A glutamate sits in a loop on this target, an HMA domain-containing protein from Bacillaceae, right next to a proline. Nearby lie a second loop, a strand bearing isoleucines and a helix with several charged side chains. The binder modelled against this surface was a 122-residue nanobody.

Target sequence: MMKAVLQIEPLGCAGCVKKIEDHLSQLNGVKSVNVFPQLGKVRMVFDQTKVNEERLEKTMSTLGFPVISIRN

Starting nanobody: QVQLQESGGGLVQAGGSLRLSCAKSGRTDGLLYMGWFRQAPGKEREFVAAILWKKDRTNYADSVKGRFTILRDKGMNTAYLQMNSLEPEDTAVYYCAAAFTSEDGGLPRRFWGQGTQVTVSS

The two are predicted to dock like this:
């Protein structure tokens, strides 16, 4: 299991939070998703043998929130 | 204040090419990424492409991957979207976006251009 924190711009809407949570949670290998909208942070726990940071980043970009940085 | 101006939109036949430009002004530091989004009539704005400024990492929507290329002018205030093999489904208003660090040490902020129309006829 790996942990990562994705940095994006802060979010102002509850619909944005739910959109991120729903799409990331559906990825095979993602164990938990915690969104901190006021900080623009998405905390991930995932199985690195099933999904990687690049896939997480691309998913976020497709949702309209390009990832600024990733911390492990 | 940050301002973004798009240009290069227009009418093109299917299979053709266009190159969009986005010039930023108002800041010379703190740029985190530049990118392109689009919105077709009656649809939500969708991601097209982005380039992380410091790492030079690109991301593309699956629908444009292999056809569109995001580029930047190093040391310049400009990002480009080269659009090849255009399809009628690419018809939309294209918006430039840029995200910056806060000047006061706060949280990142994203800015938008006014948009440029791209119309692809069959």
């Amino acid at each position: 299991m790996m942990k990562a924190v994705l940095q994006i711009e802060p979010l102002g809407c509850a619909g944005c939070v739910k959109k991120i949570e729903d799409h990331l949670s559906q990825l095979n290998g993602v164990k938990s998703v915690n969104v901190f909208p006021q900080l623009g942070k998405v905390r991930m726990v995932f199985d690195q043998t099933k999904v990687n940071e690049e896939r997480l980043e691309k998913t976020m970009s497709t949702l309209g929130f390009p990832v600024i940085s990733i911390r492990n | 204040q940050v301002q973004l101006q798009e240009s290069g939109g227009g009418l093109v036949q299917a299979g053709g090419s266009l190159r969009l430009s986005c010039a930023k002004s108002g800041r010379t530091d703190g740029l985190l990424y530049m990118g392109w989004f689009r919105q077709a009539p009656g649809k939500e704005r969708e991601f097209v492409a982005a380039i992380l400024w410091k790492k030079d990492r690109t991301n593309y929507a699956d629908s444009v991957k292999g056809r569109f290329t995001i580029l930047r002018d190093k040391g310049m205030n400009t990002a480009y979207l080269q659009m090849n093999s255009l399809e009628p489904e690419d018809t939309a208003v294209y918006y430039c976006a840029a995200a910056f660090t806060s000047e006061d040490g706060g949280l990142p902020r994203r800015f938008w251009g006014q948009g440029t129309q791209v119309t692809v006829s069959s």

Numbering runs sequentially along each chain rather than following an antibody scheme. All structures and binding outcomes here were computed, not measured.

That glutamate is the target's E9. In the starting model, the nanobody's Y33 in CDR1 hydrogen-bonded to it and R110 in CDR3 formed a salt bridge with it. The nanobody's L32, Y33, A50 and P108 covered the target's P66 and I68, while framework residues F37 and F47 lay against the target's G64, S61 and T62. A script chose the mutations, making each variant from the best design up to that point, called the working design.

## Variant 1: N59S + P108Y + R110K

Relative to the starting design, N59S + P108Y + R110K made the nanobody a far poorer predicted binder. Its N59 in CDR2 had rested on the target's S61, P108 on I68, and R110 had both paired with E9 and hydrogen-bonded to the G64 backbone. The variant had no reliable modelled placement. Lysine keeps arginine's charge but may not reach both partners, though any of the three mutations could have been responsible.

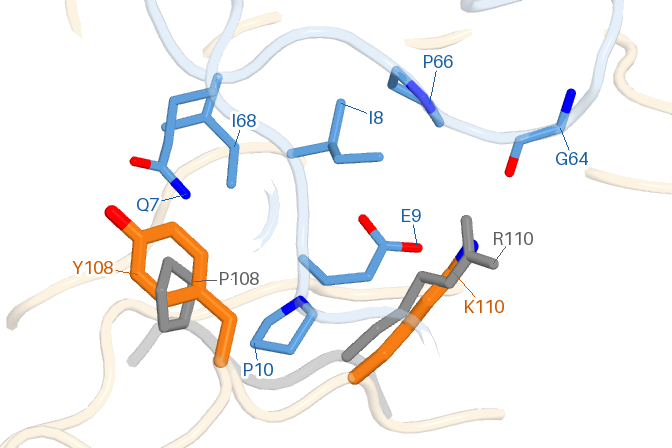
P108Y and R110K overlaid on the earlier pose near the target's E9, G64 and I68, with old side chains gray, new ones orange and target residues blue. The close-ups each come from a single predicted structure, whose polar contacts are dashed; the text goes by what most predictions agree on, which may be fewer bonds.

## Variant 2: L52V + K55R

Under L52V + K55R, the predicted interaction was favoured, and this became the working design. In CDR2, L52 had grazed the target's E57 and V67, whereas the shorter valine grazed V67 and I68. K55 had no consistent partner, and arginine just reached the target's I68 and S69. Such faint contacts do not explain the gain or show which mutation supplied it.

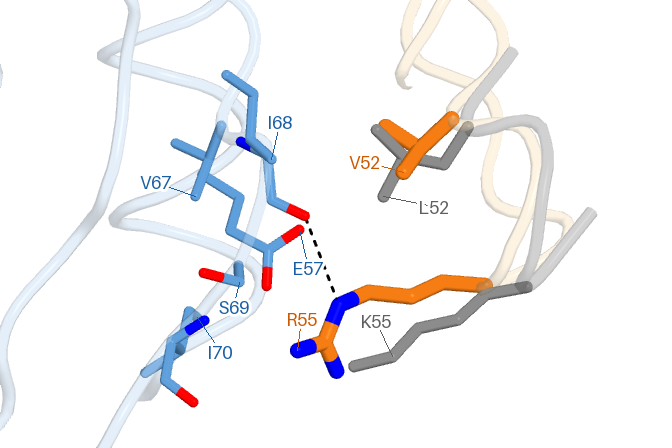
K55R and L52V beside the target's E57, V67, I68 and S69.

## Variant 3: L32Y

Carrying L32Y, the nanobody was severely impaired in predicted binding. The CDR1 leucine had made a nonpolar contact with the target's I68, and with tyrosine there the complex could not be modelled with confidence. The larger, stiffer side chain may not have fitted the loop as it then stood.

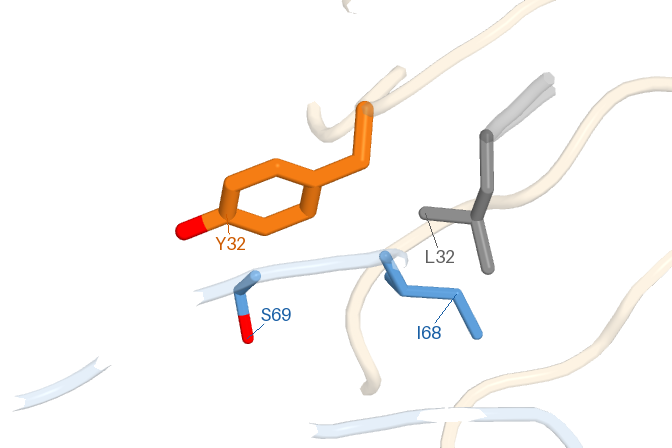
L32Y next to the target's I68 and S69.

## Variant 4: V52I + K54I + A99L

With V52I + K54I + A99L, the nanobody was predicted to bind worse. Its I52 sat more firmly on the target's I68 than valine had, and L99 in CDR3 reached E9 and I68, which alanine had not. Position 54 stayed out of contact.

Elsewhere, the nanobody's N59 gained a hydrogen bond to S61 and P108 met P10. However, Y33 lost both its hydrogen bond to E9 and its contact with I68, and L107 lost L39. The added bulk plausibly displaced more useful interactions than it created.

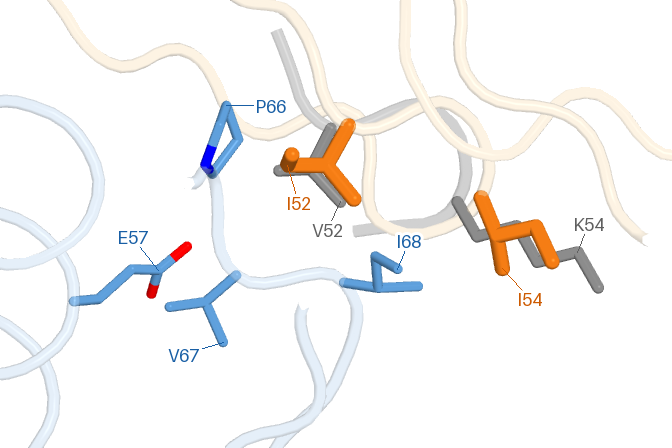
V52I and K54I with the target's E57, P66, V67 and I68.

## Variant 5: N59Y + L107P

N59Y + L107P showed sharply reduced predicted binding, with no dependable docked structure. The nanobody's N59 had lain against the target's S61, and L107 in CDR3 against P10 and L39. Tyrosine could crowd the helix, and proline both shortens the side chain and constrains the backbone, but the two effects cannot be separated here.

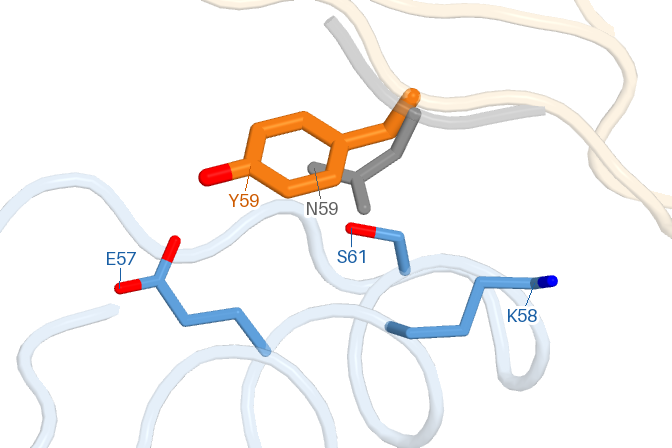
N59Y overlaid on the earlier pose, by the target's E57, K58 and S61.

## Variant 6: Y33R + N59H + L107F

The Y33R + N59H + L107F complex was predicted to be much weaker than that of the working design, and its geometry was uncertain. The nanobody's Y33 had done two jobs, hydrogen-bonding to the target's E9 while covering P66 and I68. Arginine might pair with E9 but would be a poor substitute for the ring. Bulkier residues also replaced those facing the target's S61, P10 and L39.

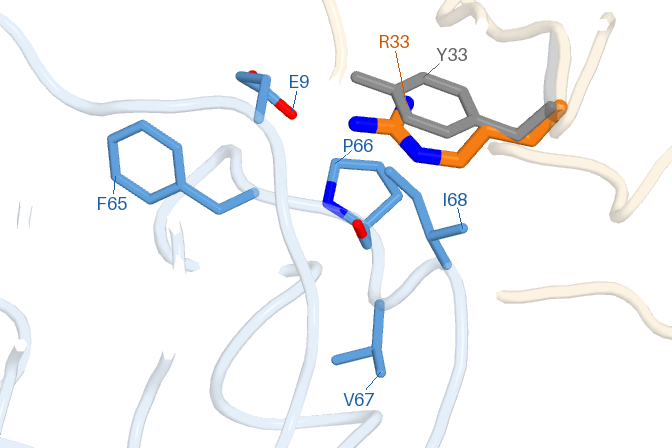
Y33R overlaid on the earlier pose, among the target's E9, P66 and I68.

## Variant 7: Y33E + N59D

Y33E + N59D made the nanobody a much poorer predicted binder, and no trustworthy arrangement emerged. Glutamate replaced the hydrogen-bond donor facing the target's E9 with a like charge. Aspartate added another negative charge at the contact with the target's S61. Repulsion from E9 and the loss of the ring over P66 and I68 are reasonable suspects.

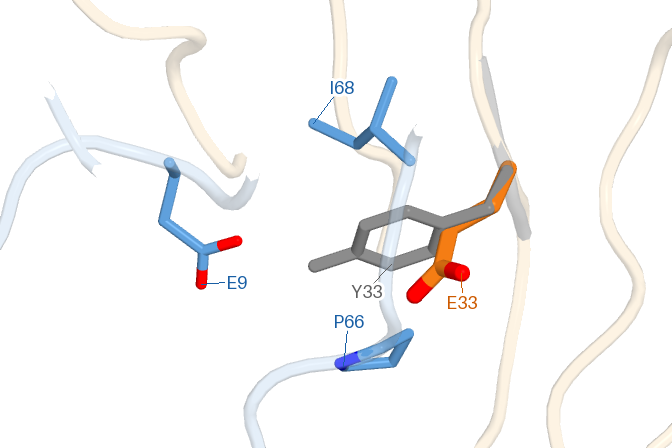
Y33E overlaid on the earlier pose, facing the target's E9, P66 and I68.

## Variant 8: A50V

A50V favoured the predicted interaction and was carried forward alongside L52V + K55R. This CDR2 position touched the target's P66 both before and after. Valine's two extra methyl groups probably filled the space against the proline ring more completely, with no charge to bury.

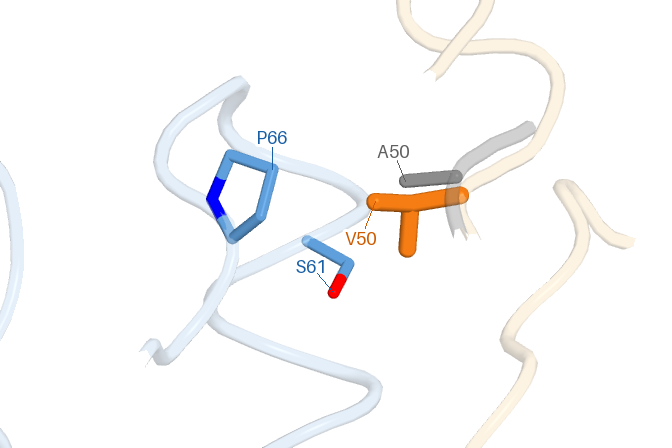
A50V beside the target's S61 and P66.

## Variant 9: Y33K + R110H

Carrying Y33K + R110H, the nanobody was heavily impaired in predicted binding and had no convincing bound position. Both of its polar links to the target's E9 were altered at once. Lysine lacks the flat face that tyrosine laid over P66 and I68, while histidine is shorter than arginine and mostly uncharged, so it is unlikely to span E9 and G64.

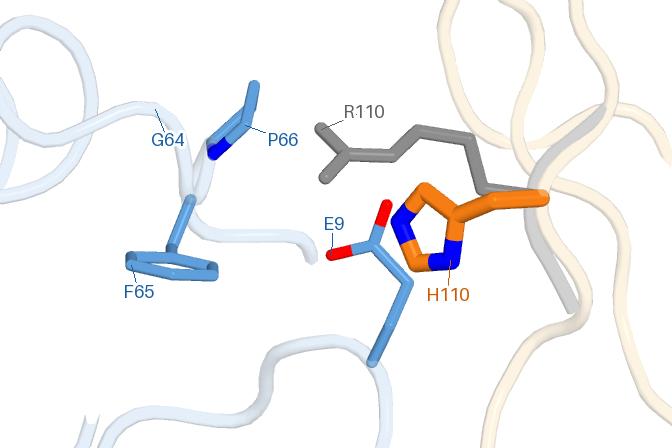
R110H overlaid on the earlier pose, near the target's E9, G64 and P66.

## Variant 10: A99H

With A99H alone, the nanobody was expected to bind far worse. The alanine had made no lasting target contact, yet histidine left the complex without a reliable model. Leucine here had earlier reached the target's E9 and I68, so a small residue may be needed to leave room for the nanobody side chains that serve them.

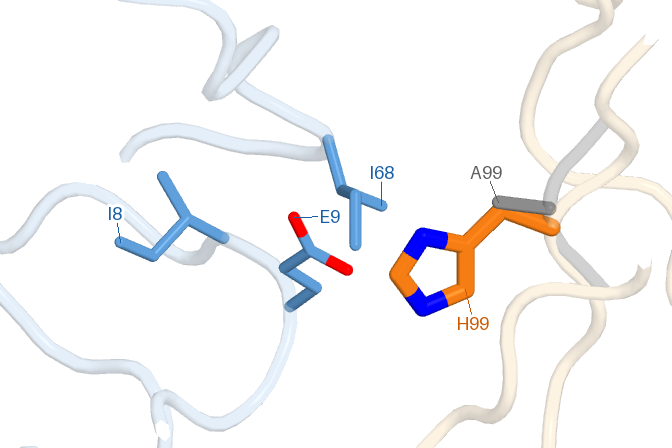
A99H near the target's I8, E9 and I68.

## Variant 11: Y33G + R55F

Y33G + R55F showed a steep drop in predicted binding, and its placement was unresolved. Glycine removed the whole side chain that had met the target's E9, P66 and I68. In the current working design, the nanobody's R55 formed a salt bridge with the target's E57, which phenylalanine cannot do. Either loss could have mattered.

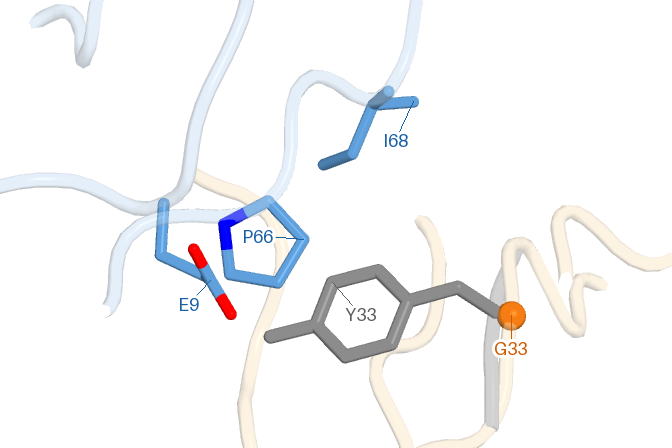
Y33G overlaid on the earlier pose, with the target's E9, P66 and I68.

## Variant 12: R55N + A99K + P108M

The R55N + A99K + P108M complex was computed to bind much less tightly, with no credible docking. Asparagine gave up the charge that paired with the target's E57, and lysine put a long side chain where alanine had made no contact. Methionine replaced the rigid proline lying on the target's I68, which may have loosened CDR3.

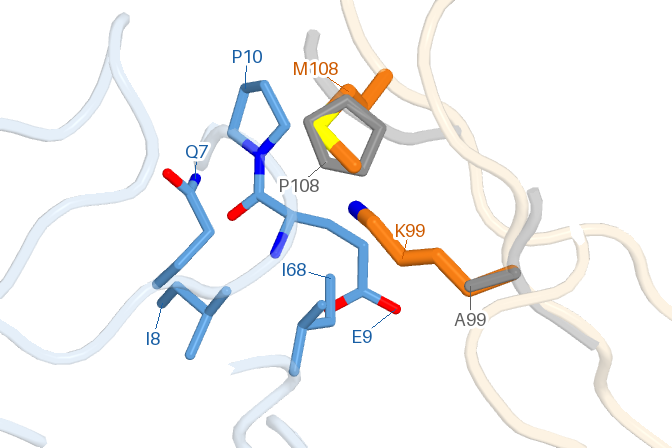
P108M and A99K overlaid on the earlier pose, near the target's Q7, E9 and I68.

## Variant 13: R110Q

R110Q made the nanobody a far poorer predicted binder, and the model no longer placed it with any certainty. Glutamine can donate hydrogen bonds, but it is shorter than arginine and neutral. As a lone mutation, this was direct evidence for R110's importance, probably because it combined a salt bridge to the target's E9 with a hydrogen bond to the G64 backbone.

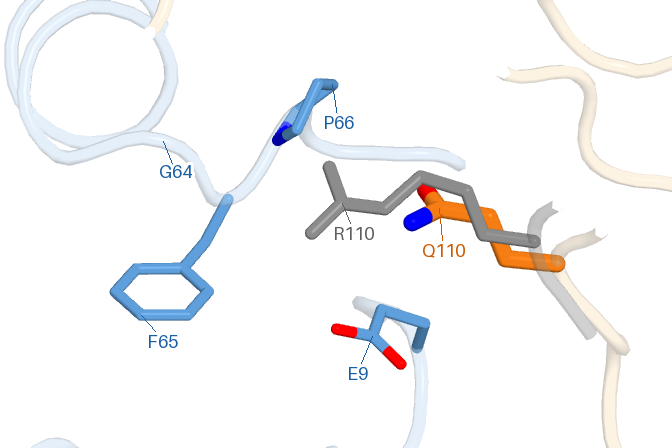
R110Q with the target's E9, G64, F65 and P66.

## Variant 14: L107W

Under L107W, the predicted interaction was strongly disfavoured. Tryptophan touched the same target residues as leucine had, P10 and L39, so the contacts do not account for the drop. The large ring may simply have fitted this spot less comfortably.

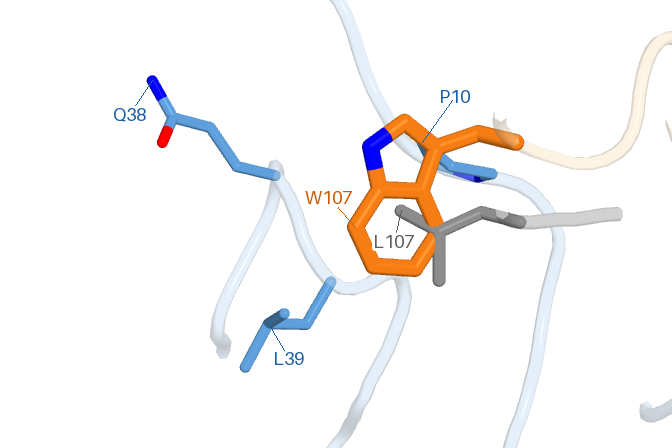
L107W against the target's P10, Q38 and L39.

## Variant 15: R55K + L107R + P108I

Carrying R55K + L107R + P108I, the nanobody was greatly impaired in predicted binding. Its K55 did not keep the salt bridge to the target's E57 despite retaining the charge. R107 only brushed P10 and lost L39, as might be expected of a charged group at a nonpolar patch.

I108 reached the target's Q7 and E9 as well as I68, and the nanobody's F37 and R57 gained contacts with P66 and E57 respectively. Those additions evidently did not compensate.

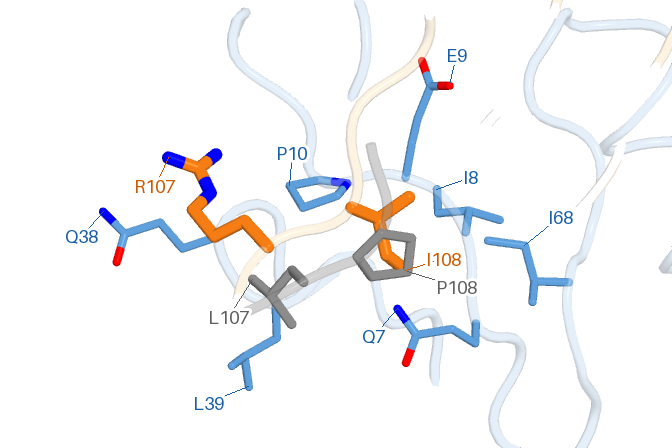
P108I and L107R among the target's Q7, E9, P10, L39 and I68.

## Variant 16: R55K + P108I + R110N

With R55K + P108I + R110N, the nanobody was predicted to bind far worse and had no well-defined position on the target. The first two mutations again altered the residues facing the target's E57 and I68. They had been compatible with a modelled complex in the previous variant, which casts suspicion on N110, a short, neutral replacement for the link to E9 and G64.

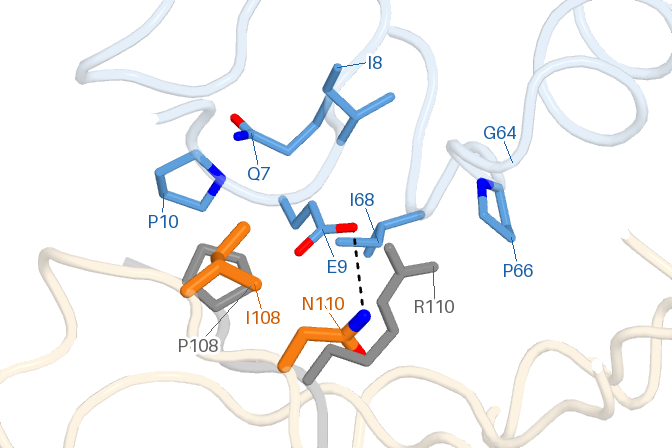
P108I and R110N near the target's E9, G64, P66 and I68.

## Variant 17: L32R + V52L + R110W

L32R + V52L + R110W showed greatly reduced predicted binding, without a usable model of the interface. Arginine brought a charge to the nonpolar contact with the target's I68, and leucine restored the original residue beside V67. Tryptophan could not form R110's salt bridge with the target's E9, which may have been enough to explain the result.

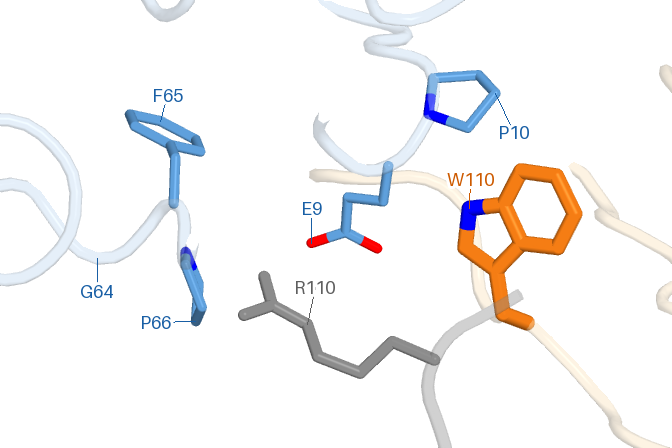
R110W beside the target's E9, P10, G64 and P66.

## Variant 18: L32Y + W53P + G105S

The L32Y + W53P + G105S complex was predicted to bind more tightly than the working design and replaced it. The nanobody's Y32 rested on the target's I68, as leucine had. Neither position 53 in CDR2 nor 105 in CDR3 made steady target contact before or after, but P108 gained contacts with the target's I8 and E9.

L32Y alone had been strongly disfavoured in variant 3. Removing the bulky W53 may have made room for it, or the loops may have shifted. A50V had also arrived in the meantime, so no single mutation can take the credit.

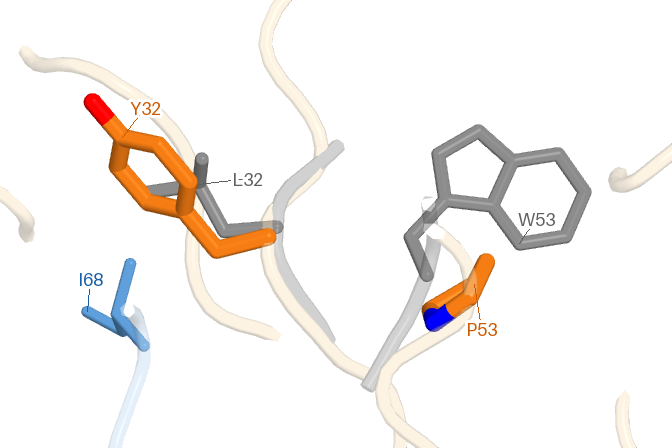
L32Y and W53P with the target's I68.

## What this target wants

The best design was variant 18, carrying L32Y + A50V + L52V + W53P + K55R + G105S. It had a confidently modelled interface and was predicted to bind far better than the start.

Final nanobody: QVQLQESGGGLVQAGGSLRLSCAKSGRTDGLYYMGWFRQAPGKEREFVAVIVPKRDRTNYADSVKGRFTILRDKGMNTAYLQMNSLEPEDTAVYYCAAAFTSEDSGLPRRFWGQGTQVTVSS

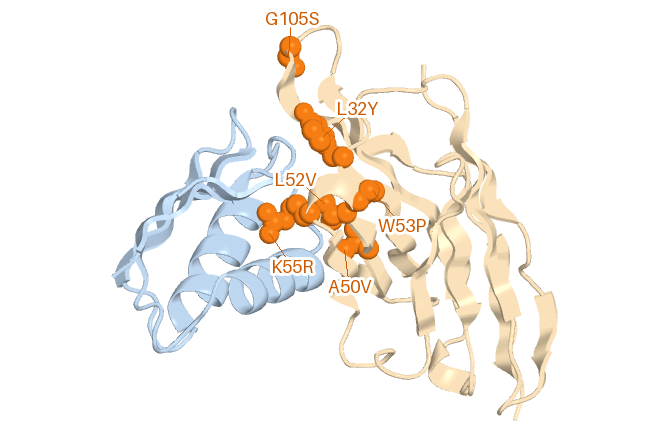
The whole final complex, with the target pale blue, the nanobody pale orange and side chains that differ from the start as orange spheres.

The predictions favoured serving the target's E9 with two nanobody residues: an arginine at 110 that also reached the G64 backbone, and a tyrosine at 33 that also covered P66 and I68. Every variant replacing either fared far worse, although only R110 was tested alone.

Around the target's P66, I68 and P10, the models preferred closely fitted, largely nonpolar side chains. On the nanobody, that meant valine at 50, proline at 108 and leucine at 107, with F37 and F47 lying against the target's G64, S61 and T62. Tyrosine at 32 was favoured only in its final surroundings.

Along the target's helix, the final model paired opposite charges. The nanobody's R55 met E57, its R57 met E54 and E57, and its D62 met K58. That target lysine also hydrogen-bonded to the backbone of the nanobody's Y60, though it remained near the like-charged K65.

The predictions argued against enlarging the nanobody's A99, putting tryptophan at 107, or trading an arginine at 55 or 110 for lysine on the assumption that charge is enough, although those lysines came with other mutations. Extra contacts were no guarantee of better predicted binding when established ones were lost along the way.